Engineer: What is the target, and where is its site?

Analyst: It is a flavodoxin family protein from Pseudomonadota. The site spans an exposed strand edge, neighboring loops and a largely hydrophobic patch beside a helix. Structures and outcomes here are all computed, not measured.

Engineer: The target sequence is: MNTLVLTAHPNLASSSVNRMWFNALSTVEGVTTRDLMAVGGPEMQFDPAVEQALLREADRIVLQFPFYWYSTPPVLKAWLDQVLLVGFAYGPGGTQLHGKELMLVVSTGGPAESYQSDGINSFSMLEFLAPFQQTALMVGMTYLPPFVLHSAMSRDRTRLNSQ

The starting binder, a 79-residue minibinder, is: MSDEDDISEEELVQGVDPSKLENISDDLVLELSKELMKYNVKFFDPKNPKKSLREFRKLKKKKVKEYKKLQKEIEEEEQ

Backbone model:
């Protein structure tokens, strides 16, 4: 099984958690790690042919990111918009992701109990991540349970989700 | 099989909450998260999702015990 890990952090070198995870996954057999900020540069520009070739070879795709403003860092959105195109990911002939697996690996600043209806963040992590679940459904991927490290905030100097 | 339909939201999110892991240093919590994350990324099997969740929880419980013991041994050696 081939796993592609797409790490979306605006400055991976300054993150203790996401850098540690990126490095650890890079040593795992069958796992390819890709630092999206390094690939896309400051303009967050991706060659869809290159990214799509990597996706074709993968059986499992992992999106790894810090939870910023109840969402992802912008580089991940840029990658999704530029790469998951009609004729590849959806629409006529767009079956290239069918049967592949999608897993999210996420770090949050707040504790798990803050992510519920009576917590300060009002919604569960599953609710906040529902757009990715729907993306998986739309493109024909199997959505796997996300992995979350809560309360990672104190060691990530680029953290924006501490609210 | 109705068991897949009965999986709670809490069971659908795998992970680590340091606020529930007293008596383990922050460095050991990060090591724990690394080991559990690698396990999930590599070994979760969507063809057997209930079994995969049970194996993750079993591993988590085992590793938490292991790291609590290690933390205690470190503290005793520092005395």
């Amino acid at each position: 099984m081939n796993t592609l890990v797409l790490t979306a952090h605006p400055n991976l070198a300054s993150s203790s958690v996401n850098r540690m995870w990126f490095n650890a996954l890079s040593t795992v057999e069958g796992v390819t790690t890709r630092d999206l900020m390094a690939v896309g540069g400051p303009e967050m520009q991706f060659d869809p042919a290159v990214e799509q070739a990597l996706l074709r070879e993968a059986d499992r795709i992992v999106l790894q990111f810090p939870f910023y403003w109840y969402s992802t860092p912008p580089v991940l959105k840029a990658w999704l918009d530029q790469v998951l195109l009609v004729g590849f990911a959806y629409g006529p002939g767009g079956t290239q992701l069918h049967g592949k697996e999608l897993m999210l690996v996420v770090s949050t600043g707040g504790p798990a109990e803050s992510y519920q209806s009576d917590g300060i963040n009002s919604f569960s992590m599953l609710e906040f991540l529902a757009p990715f679940q729907q993306t998986a459904l739309m493109v024909g991927m199997t959505y796997l349970p996300p992995f979350v490290l809560h309360s990672a905030m104190s060691r990530d100097r680029t953290r924006l989700n501490s609210q | 099989m109705s068991d897949e339909d009965d999986i709670s939201e809490e069971e659908l999110v795998q992970g680590v909450d340091p606020s529930k892991l007293e008596n383990i240093s922050d460095d050991l919590v990060l090591e724990l998260s690394k080991e559990l994350m690698k396990y999930n990324v590599k070994f979760f099997d969507p063809k057997n999702p209930k079994k995969s969740l049970r194996e993750f929880r079993k591993l988590k419980k085992k590793k938490v015990k292991e790291y609590k013991k290690l933390q205690k041994e470190i503290e005793e050696e520092e005395q």

How do they meet?

Analyst: In the model, binder Gln14 and Val16 pair backbone to backbone with the target's Pro146 to His150 stretch. The binder's second helix lies across target Met20, Trp21, Leu25 and Phe147. This design is the first running best.

Engineer: If you tried methionine in place of Pro18, methionine in place of Phe44 and leucine in place of Phe56, what would you anticipate?

Analyst: Essentially no predicted change. Unlike proline, binder Met18 has a backbone NH, and its backbone hydrogen-bonds to target His150 and Arg155. Met44 adds packing against target Met103, but Leu56 nearly loses target Phe147. Gains and losses may cancel, and the starting design stays.

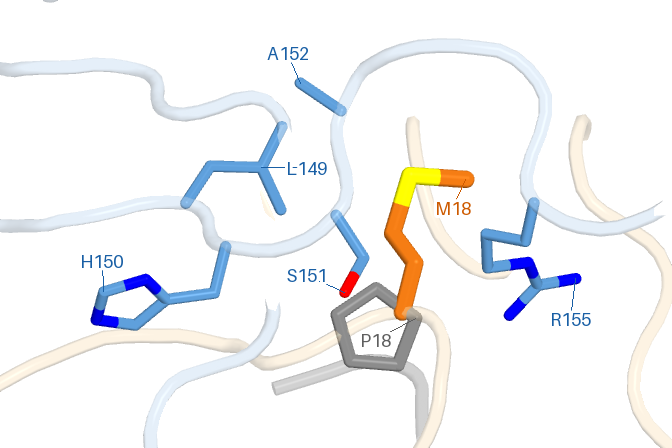
Methionine in place of Pro18 near target His150 and Arg155, with the old side chain gray, the new one orange and target residues blue. Each close-up shows one of several predicted models, with close polar atoms joined by dashes; the text follows the consensus of the predictions, so the two can differ.

Engineer: What happens to binding with isoleucine in place of Lys34 and methionine in place of Phe44?

Analyst: Predicted binding stays put, so neither is kept. Binder Met44 again reaches target Met103, while the shorter Ile34 only grazes target Met20 and Ala24, which lysine's long chain rests against.

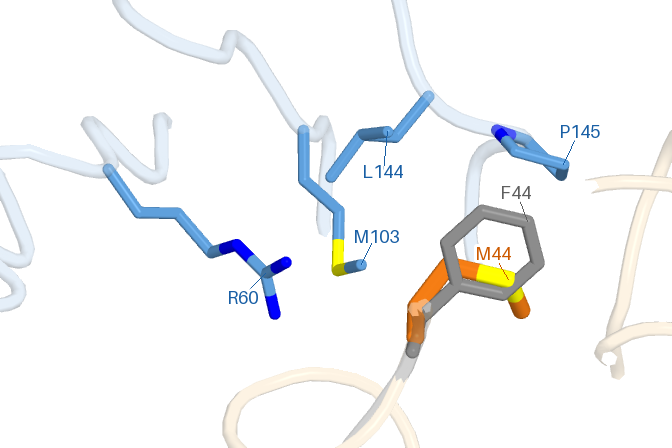
Methionine in place of Phe44 beside target Arg60, Met103, Leu144 and Pro145.

Engineer: Do arginine in place of Asp17, tyrosine in place of Pro18 and glutamine in place of Met37 give better affinity than the running best?

Analyst: No, far poorer predicted affinity, with no reliable pose. Binder Met37 normally nestles among target Trp21, Leu25, Val105 and Phe147. A polar amide probably suits that greasy pocket badly, though the other mutations could contribute.

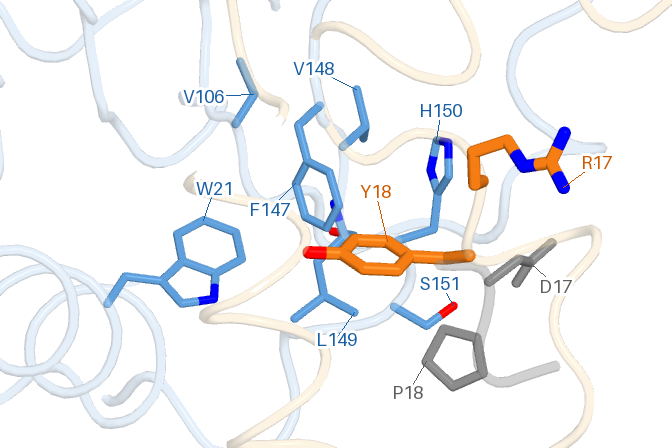
Tyrosine in place of Pro18 and arginine in place of Asp17, overlaid on the earlier pose near target Leu149, His150 and Ser151.

Engineer: With glutamate in place of Ser33 and phenylalanine in place of Met37, is the binder a weaker or stronger partner?

Analyst: Much weaker, the prediction says. Binder Glu33 loses serine's hydrogen bond to target Trp21 and puts a charge against target Leu149. Phe37 keeps methionine's neighbors, but a rigid ring may fit them less well. Either could be responsible.

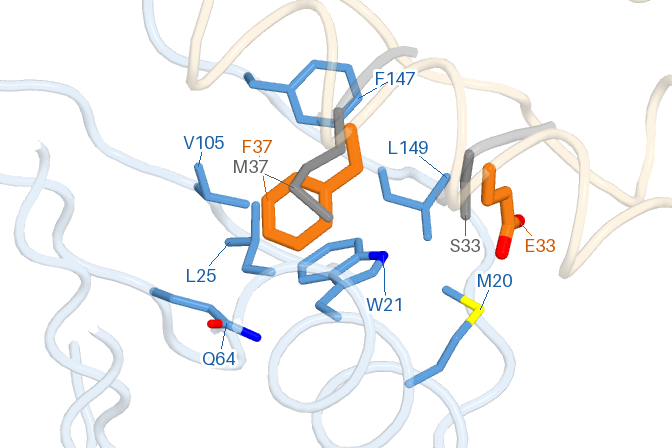
Phenylalanine in place of Met37 and glutamate in place of Ser33 near target Trp21, Leu25, Phe147 and Leu149.

Engineer: Do asparagine in place of Leu12, alanine in place of Ser19 and arginine in place of Lys38 hurt binding?

Analyst: No, predicted binding is essentially unchanged, and the start remains the running best. Binder Arg38 lies on target Ala24 and Val28 as lysine does. Asn12 loosens the contact with target Leu126, and Ser19 has little contact to lose.

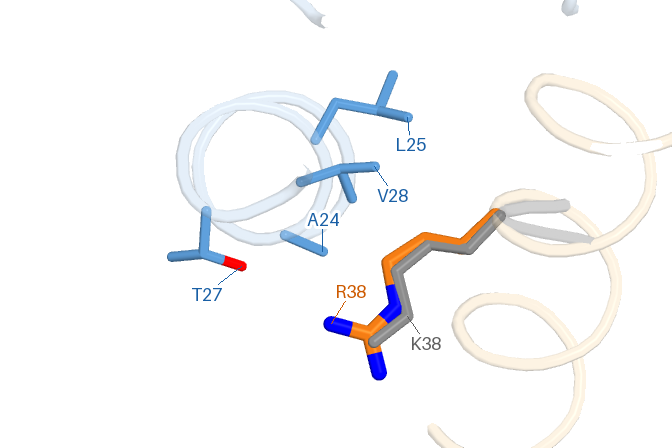
Arginine in place of Lys38 beside target Ala24 and Val28.

Engineer: What would you expect from glutamate in place of both Asp17 and Pro18?

Analyst: Essentially no predicted change, so they are set aside. Binder Glu17 loses the hydrogen bond to the backbone of target Ala112, but no longer crowds the negative target Glu113. Glu18 retains only target Ser151. Less repulsion may offset less contact.

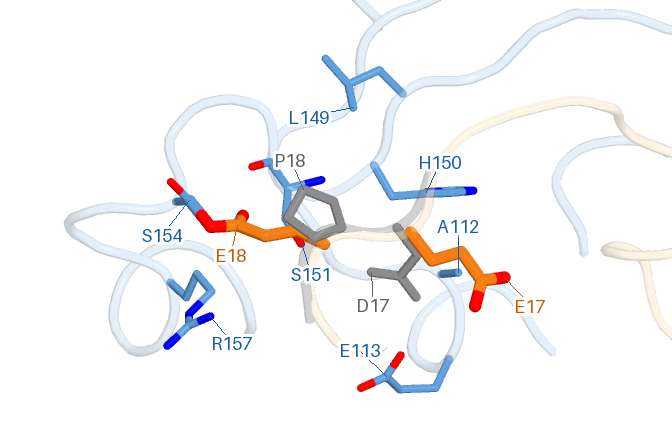
Glutamate in place of Pro18 and Asp17 near target Ala112, Glu113 and Ser151.

Engineer: What happens with glycine in place of Asp26 and lysine in place of Phe44?

Analyst: Predicted binding drops sharply, and no dependable pose emerges. Glycine cannot form binder Asp26's salt bridge with target Arg155. Lysine would bring a positive charge near target Arg60 and the nonpolar Leu144 and Pro145. Both are plausible costs.

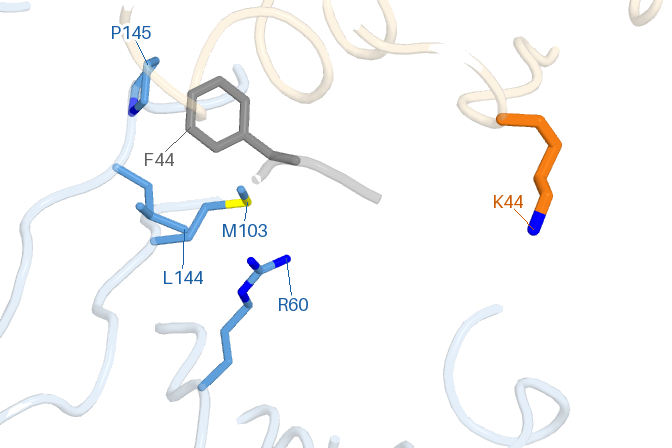
Lysine in place of Phe44, overlaid on the earlier pose by target Arg60, Leu144 and Pro145.

Engineer: Do glycine in place of Val13 and tyrosine in place of Leu30 improve affinity?

Analyst: No, predicted affinity is about equal, and neither is kept. Binder Tyr30 extends beyond target Met20 to Val17, Leu149 and Arg159, and hydrogen-bonds to the Ala152 backbone. That may compensate for Gly13 giving up target Leu126 and Val148.

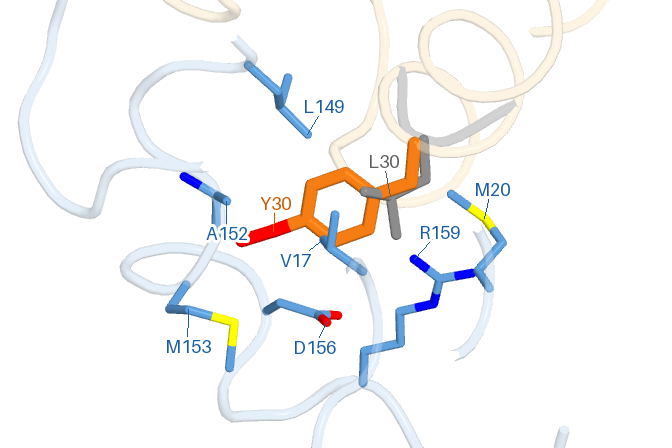
Tyrosine in place of Leu30 among target Val17, Met20, Leu149, Ala152 and Arg159.

Engineer: Do arginine in place of Val16 and arginine in place of Lys34 make a weaker or stronger partner?

Analyst: Far weaker, it appears from a prediction with no trustworthy pose. Binder Val16 anchors the strand pairing and rests on target Leu149, where a long, charged side chain seems unsuitable. Arg34 is the milder change, but its effect is not isolated.

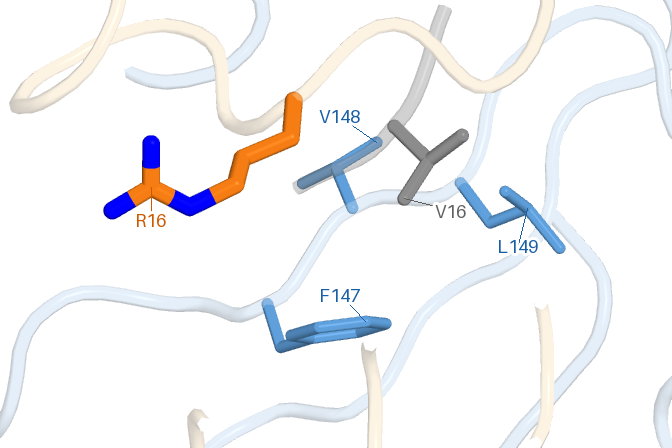
Arginine in place of Val16 by target Phe147, Val148 and Leu149.

Engineer: Do methionine in place of Val13, histidine in place of Pro18 and leucine in place of Ser33 hurt binding?

Analyst: Yes, severely in the prediction, which finds no settled pose. Leucine cannot make binder Ser33's hydrogen bond to target Trp21 and may crowd it. Both variants replacing that serine fare badly, though each carries other mutations.

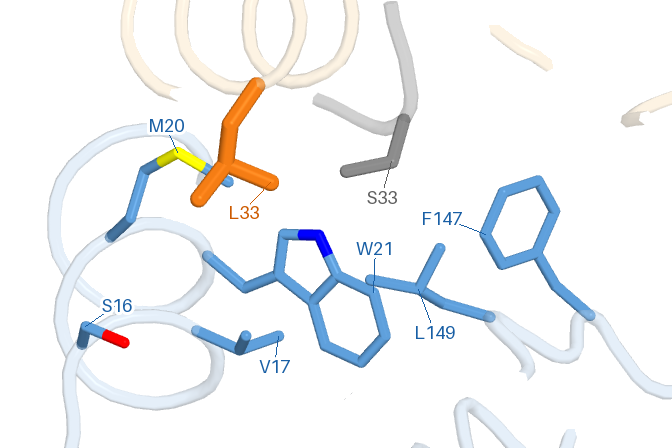
Leucine in place of Ser33, overlaid on the earlier pose near target Trp21 and Leu149.

Engineer: What would you anticipate from alanine in place of Asn40 and tyrosine in place of Phe44?

Analyst: A predicted improvement, and both enter the running best. Binder Ala40 settles against target Phe147, which asparagine only brushes. Tyr44 keeps the backbone hydrogen bond to target Arg60 and adds Met103 to its packing with Leu144 and Pro145. Methionine also reaches Met103 without an overall gain, so that contact alone may not explain it.

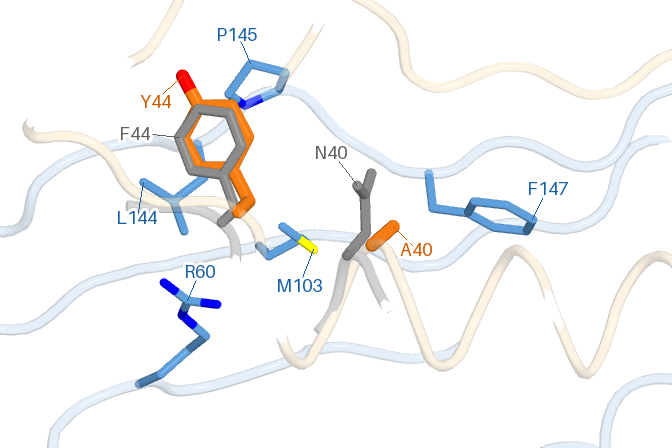
Tyrosine in place of Phe44 and alanine in place of Asn40 near target Arg60, Met103 and Phe147.

Engineer: On that design, what happens with histidine in place of Lys20 and tyrosine in place of Val41?

Analyst: Predicted binding decreases greatly. Binder His20 gains a hydrogen bond to target Glu113, but Tyr41 loses valine's packing against target Leu25 and Val62. Binder Ser33 and Met37 also lose contacts, suggesting that the large ring unseats the helix.

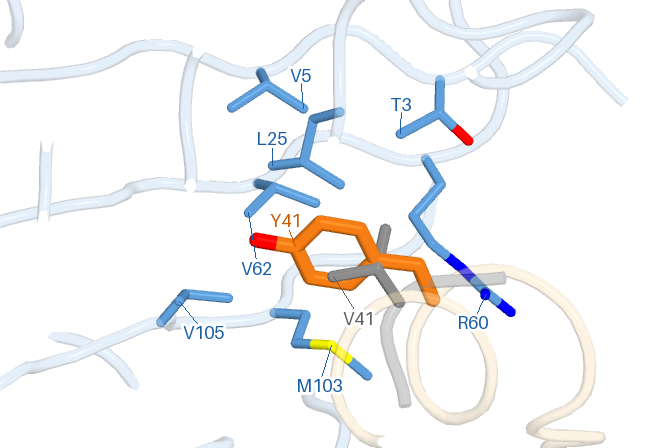
Tyrosine in place of Val41 near target Leu25, Arg60 and Val62.

Engineer: Do phenylalanine in place of Val13 and tryptophan in place of Glu31 beat the running best?

Analyst: No, predicted affinity is far poorer. Binder Phe13 trades target Leu126 and Val148 for Pro145, and neighboring Gln14 loses its hydrogen bonds to target Pro145 and Pro146. Trp31 finds no lasting contact. Since glycine is tolerated at 13, bulk there may be the problem.

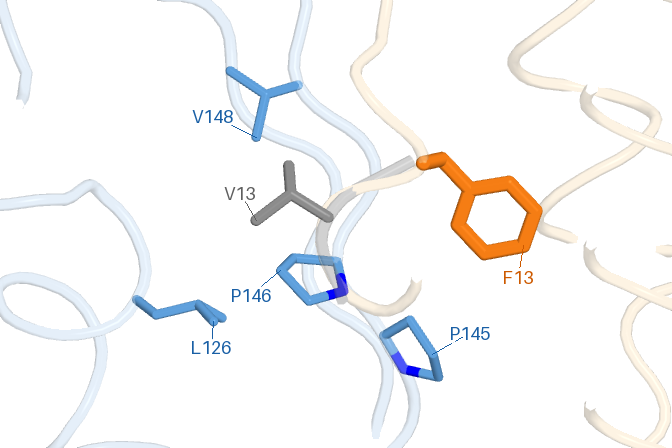
Phenylalanine in place of Val13 near target Leu126, Pro145, Pro146 and Val148.

Engineer: With isoleucine in place of Leu12, methionine in place of Pro18 and glutamate in place of Asp26, is it weaker or stronger?

Analyst: Apparently neither, by prediction, so the running best stands. Binder Ile12 keeps target Leu126, and position 26 makes only glancing contact before and after. Met18 again adds backbone bonds to target His150 and Arg155, without a net benefit.

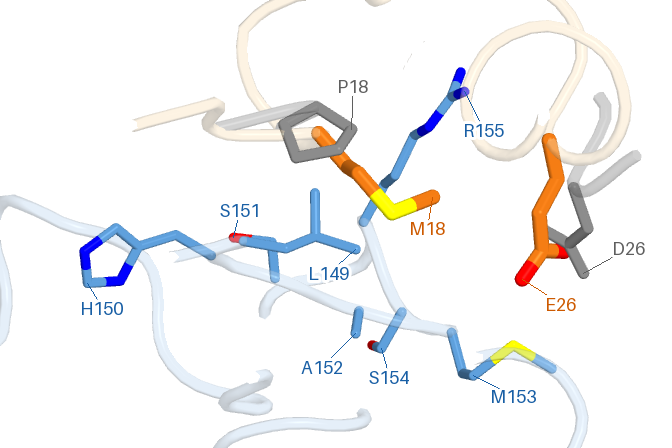
Methionine in place of Pro18 and glutamate in place of Asp26 near target His150 through Arg155.

Engineer: Do valine in place of Leu21, proline in place of Asp26 and aspartate in place of Phe56 hurt binding?

Analyst: Yes, they hurt predicted binding. Binder Leu21's backbone bond to target Arg157 disappears, and Pro26 makes no stable contact. Asp56 leaves target Phe147, as do binder Val16 and Ala40, so poorer cover of that ring is a likely contributor.

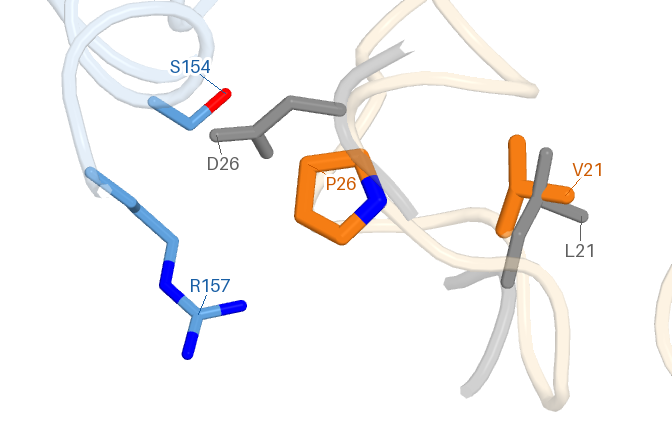
Proline in place of Asp26 and valine in place of Leu21 near target Ser154 and Arg157, with the old binder overlaid on the new pose.

Engineer: What would you expect from tryptophan in place of Leu12, glutamate in place of Gly15 and lysine in place of Pro18?

Analyst: A predicted improvement, and all three join the running best. Binder Trp12 spreads from target Leu126 onto Leu144 and Pro145. Glu15, where glycine offers no side chain, lies against target Val148 and hydrogen-bonds to His150. Lys18 hydrogen-bonds to target His150, Ala152, Met153 and Arg155, despite sharing that arginine's charge. No mutation earns the credit alone.

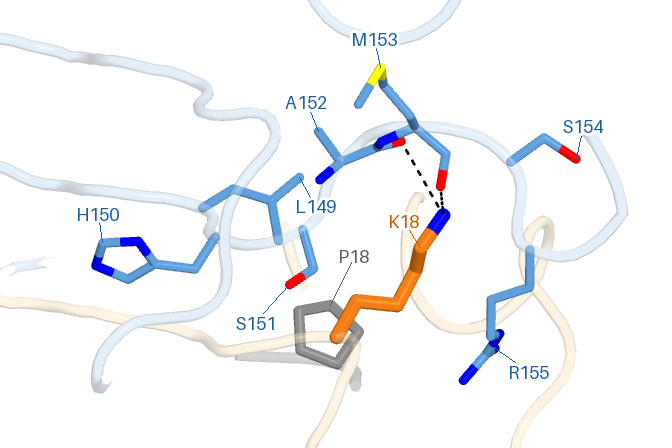
Lysine in place of Pro18 beside target His150, Ala152, Met153 and Arg155.

Engineer: What happens with glutamine in place of Glu22 and glutamate in place of Asp26?

Analyst: Predicted binding stays put, and neither is kept. Binder Glu22 has only a marginal contact to lose. Glu26 gives up the hydrogen bonds to target Ser154 and Arg155 and the Arg155 salt bridge that aspartate now makes. The contacts do not explain why this costs so little.

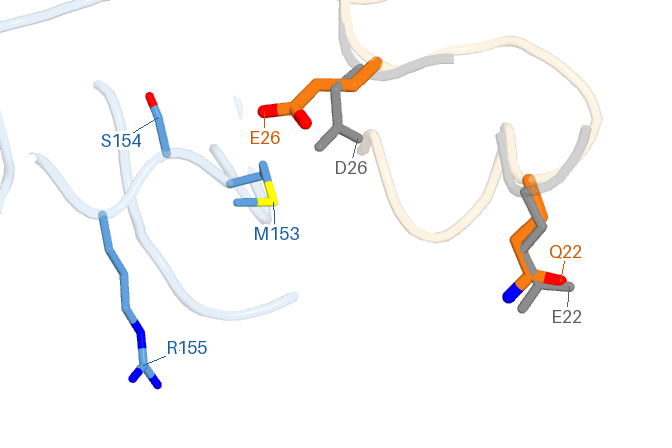
Glutamate in place of Asp26 and glutamine in place of Glu22 near target Ser154 and Arg155.

Engineer: Which design is best overall?

Analyst: The one carrying Trp12, Glu15, Lys18, Ala40 and Tyr44, with a confidently modelled interface and far better predicted binding than the start: MSDEDDISEEEWVQEVDKSKLENISDDLVLELSKELMKYAVKFYDPKNPKKSLREFRKLKKKKVKEYKKLQKEIEEEEQ

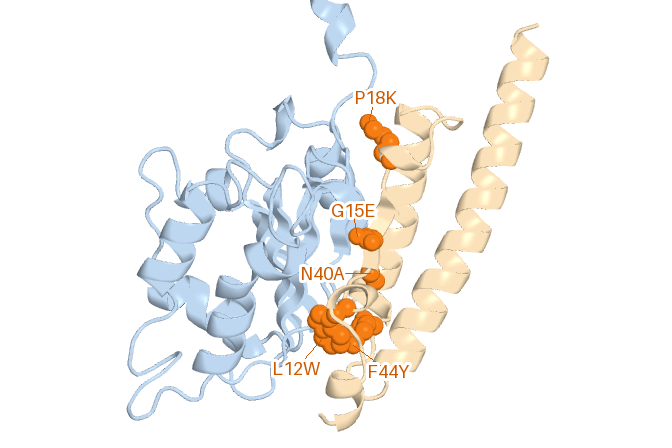
The final complex, with the target pale blue, the binder pale orange and side chains that differ from the start as orange spheres.

Engineer: What does this target want from a binder?

Analyst: The predictions favor a strand paired with target Pro146 to His150 through binder Gln14 and Val16, with a compact hydrophobic residue at 16. Around it they favor broad Trp12 together with hydrogen-bonding Glu15 and Lys18. On the binder helix, they favor small, polar Ser33 against target Trp21, flexible Met37 in the hydrophobic pocket, and compact Ala40 and Val41. Aromatic Tyr44 covers target Met103, Leu144 and Pro145, while Phe56 helps cover Phe147.

Because the mutations come in groups, the warnings are inferences: avoid bulk at binder positions 13, 33 and 41, glutamine or a rigid ring at 37, and charge against the nonpolar surfaces facing 16, 33, 44 and 56.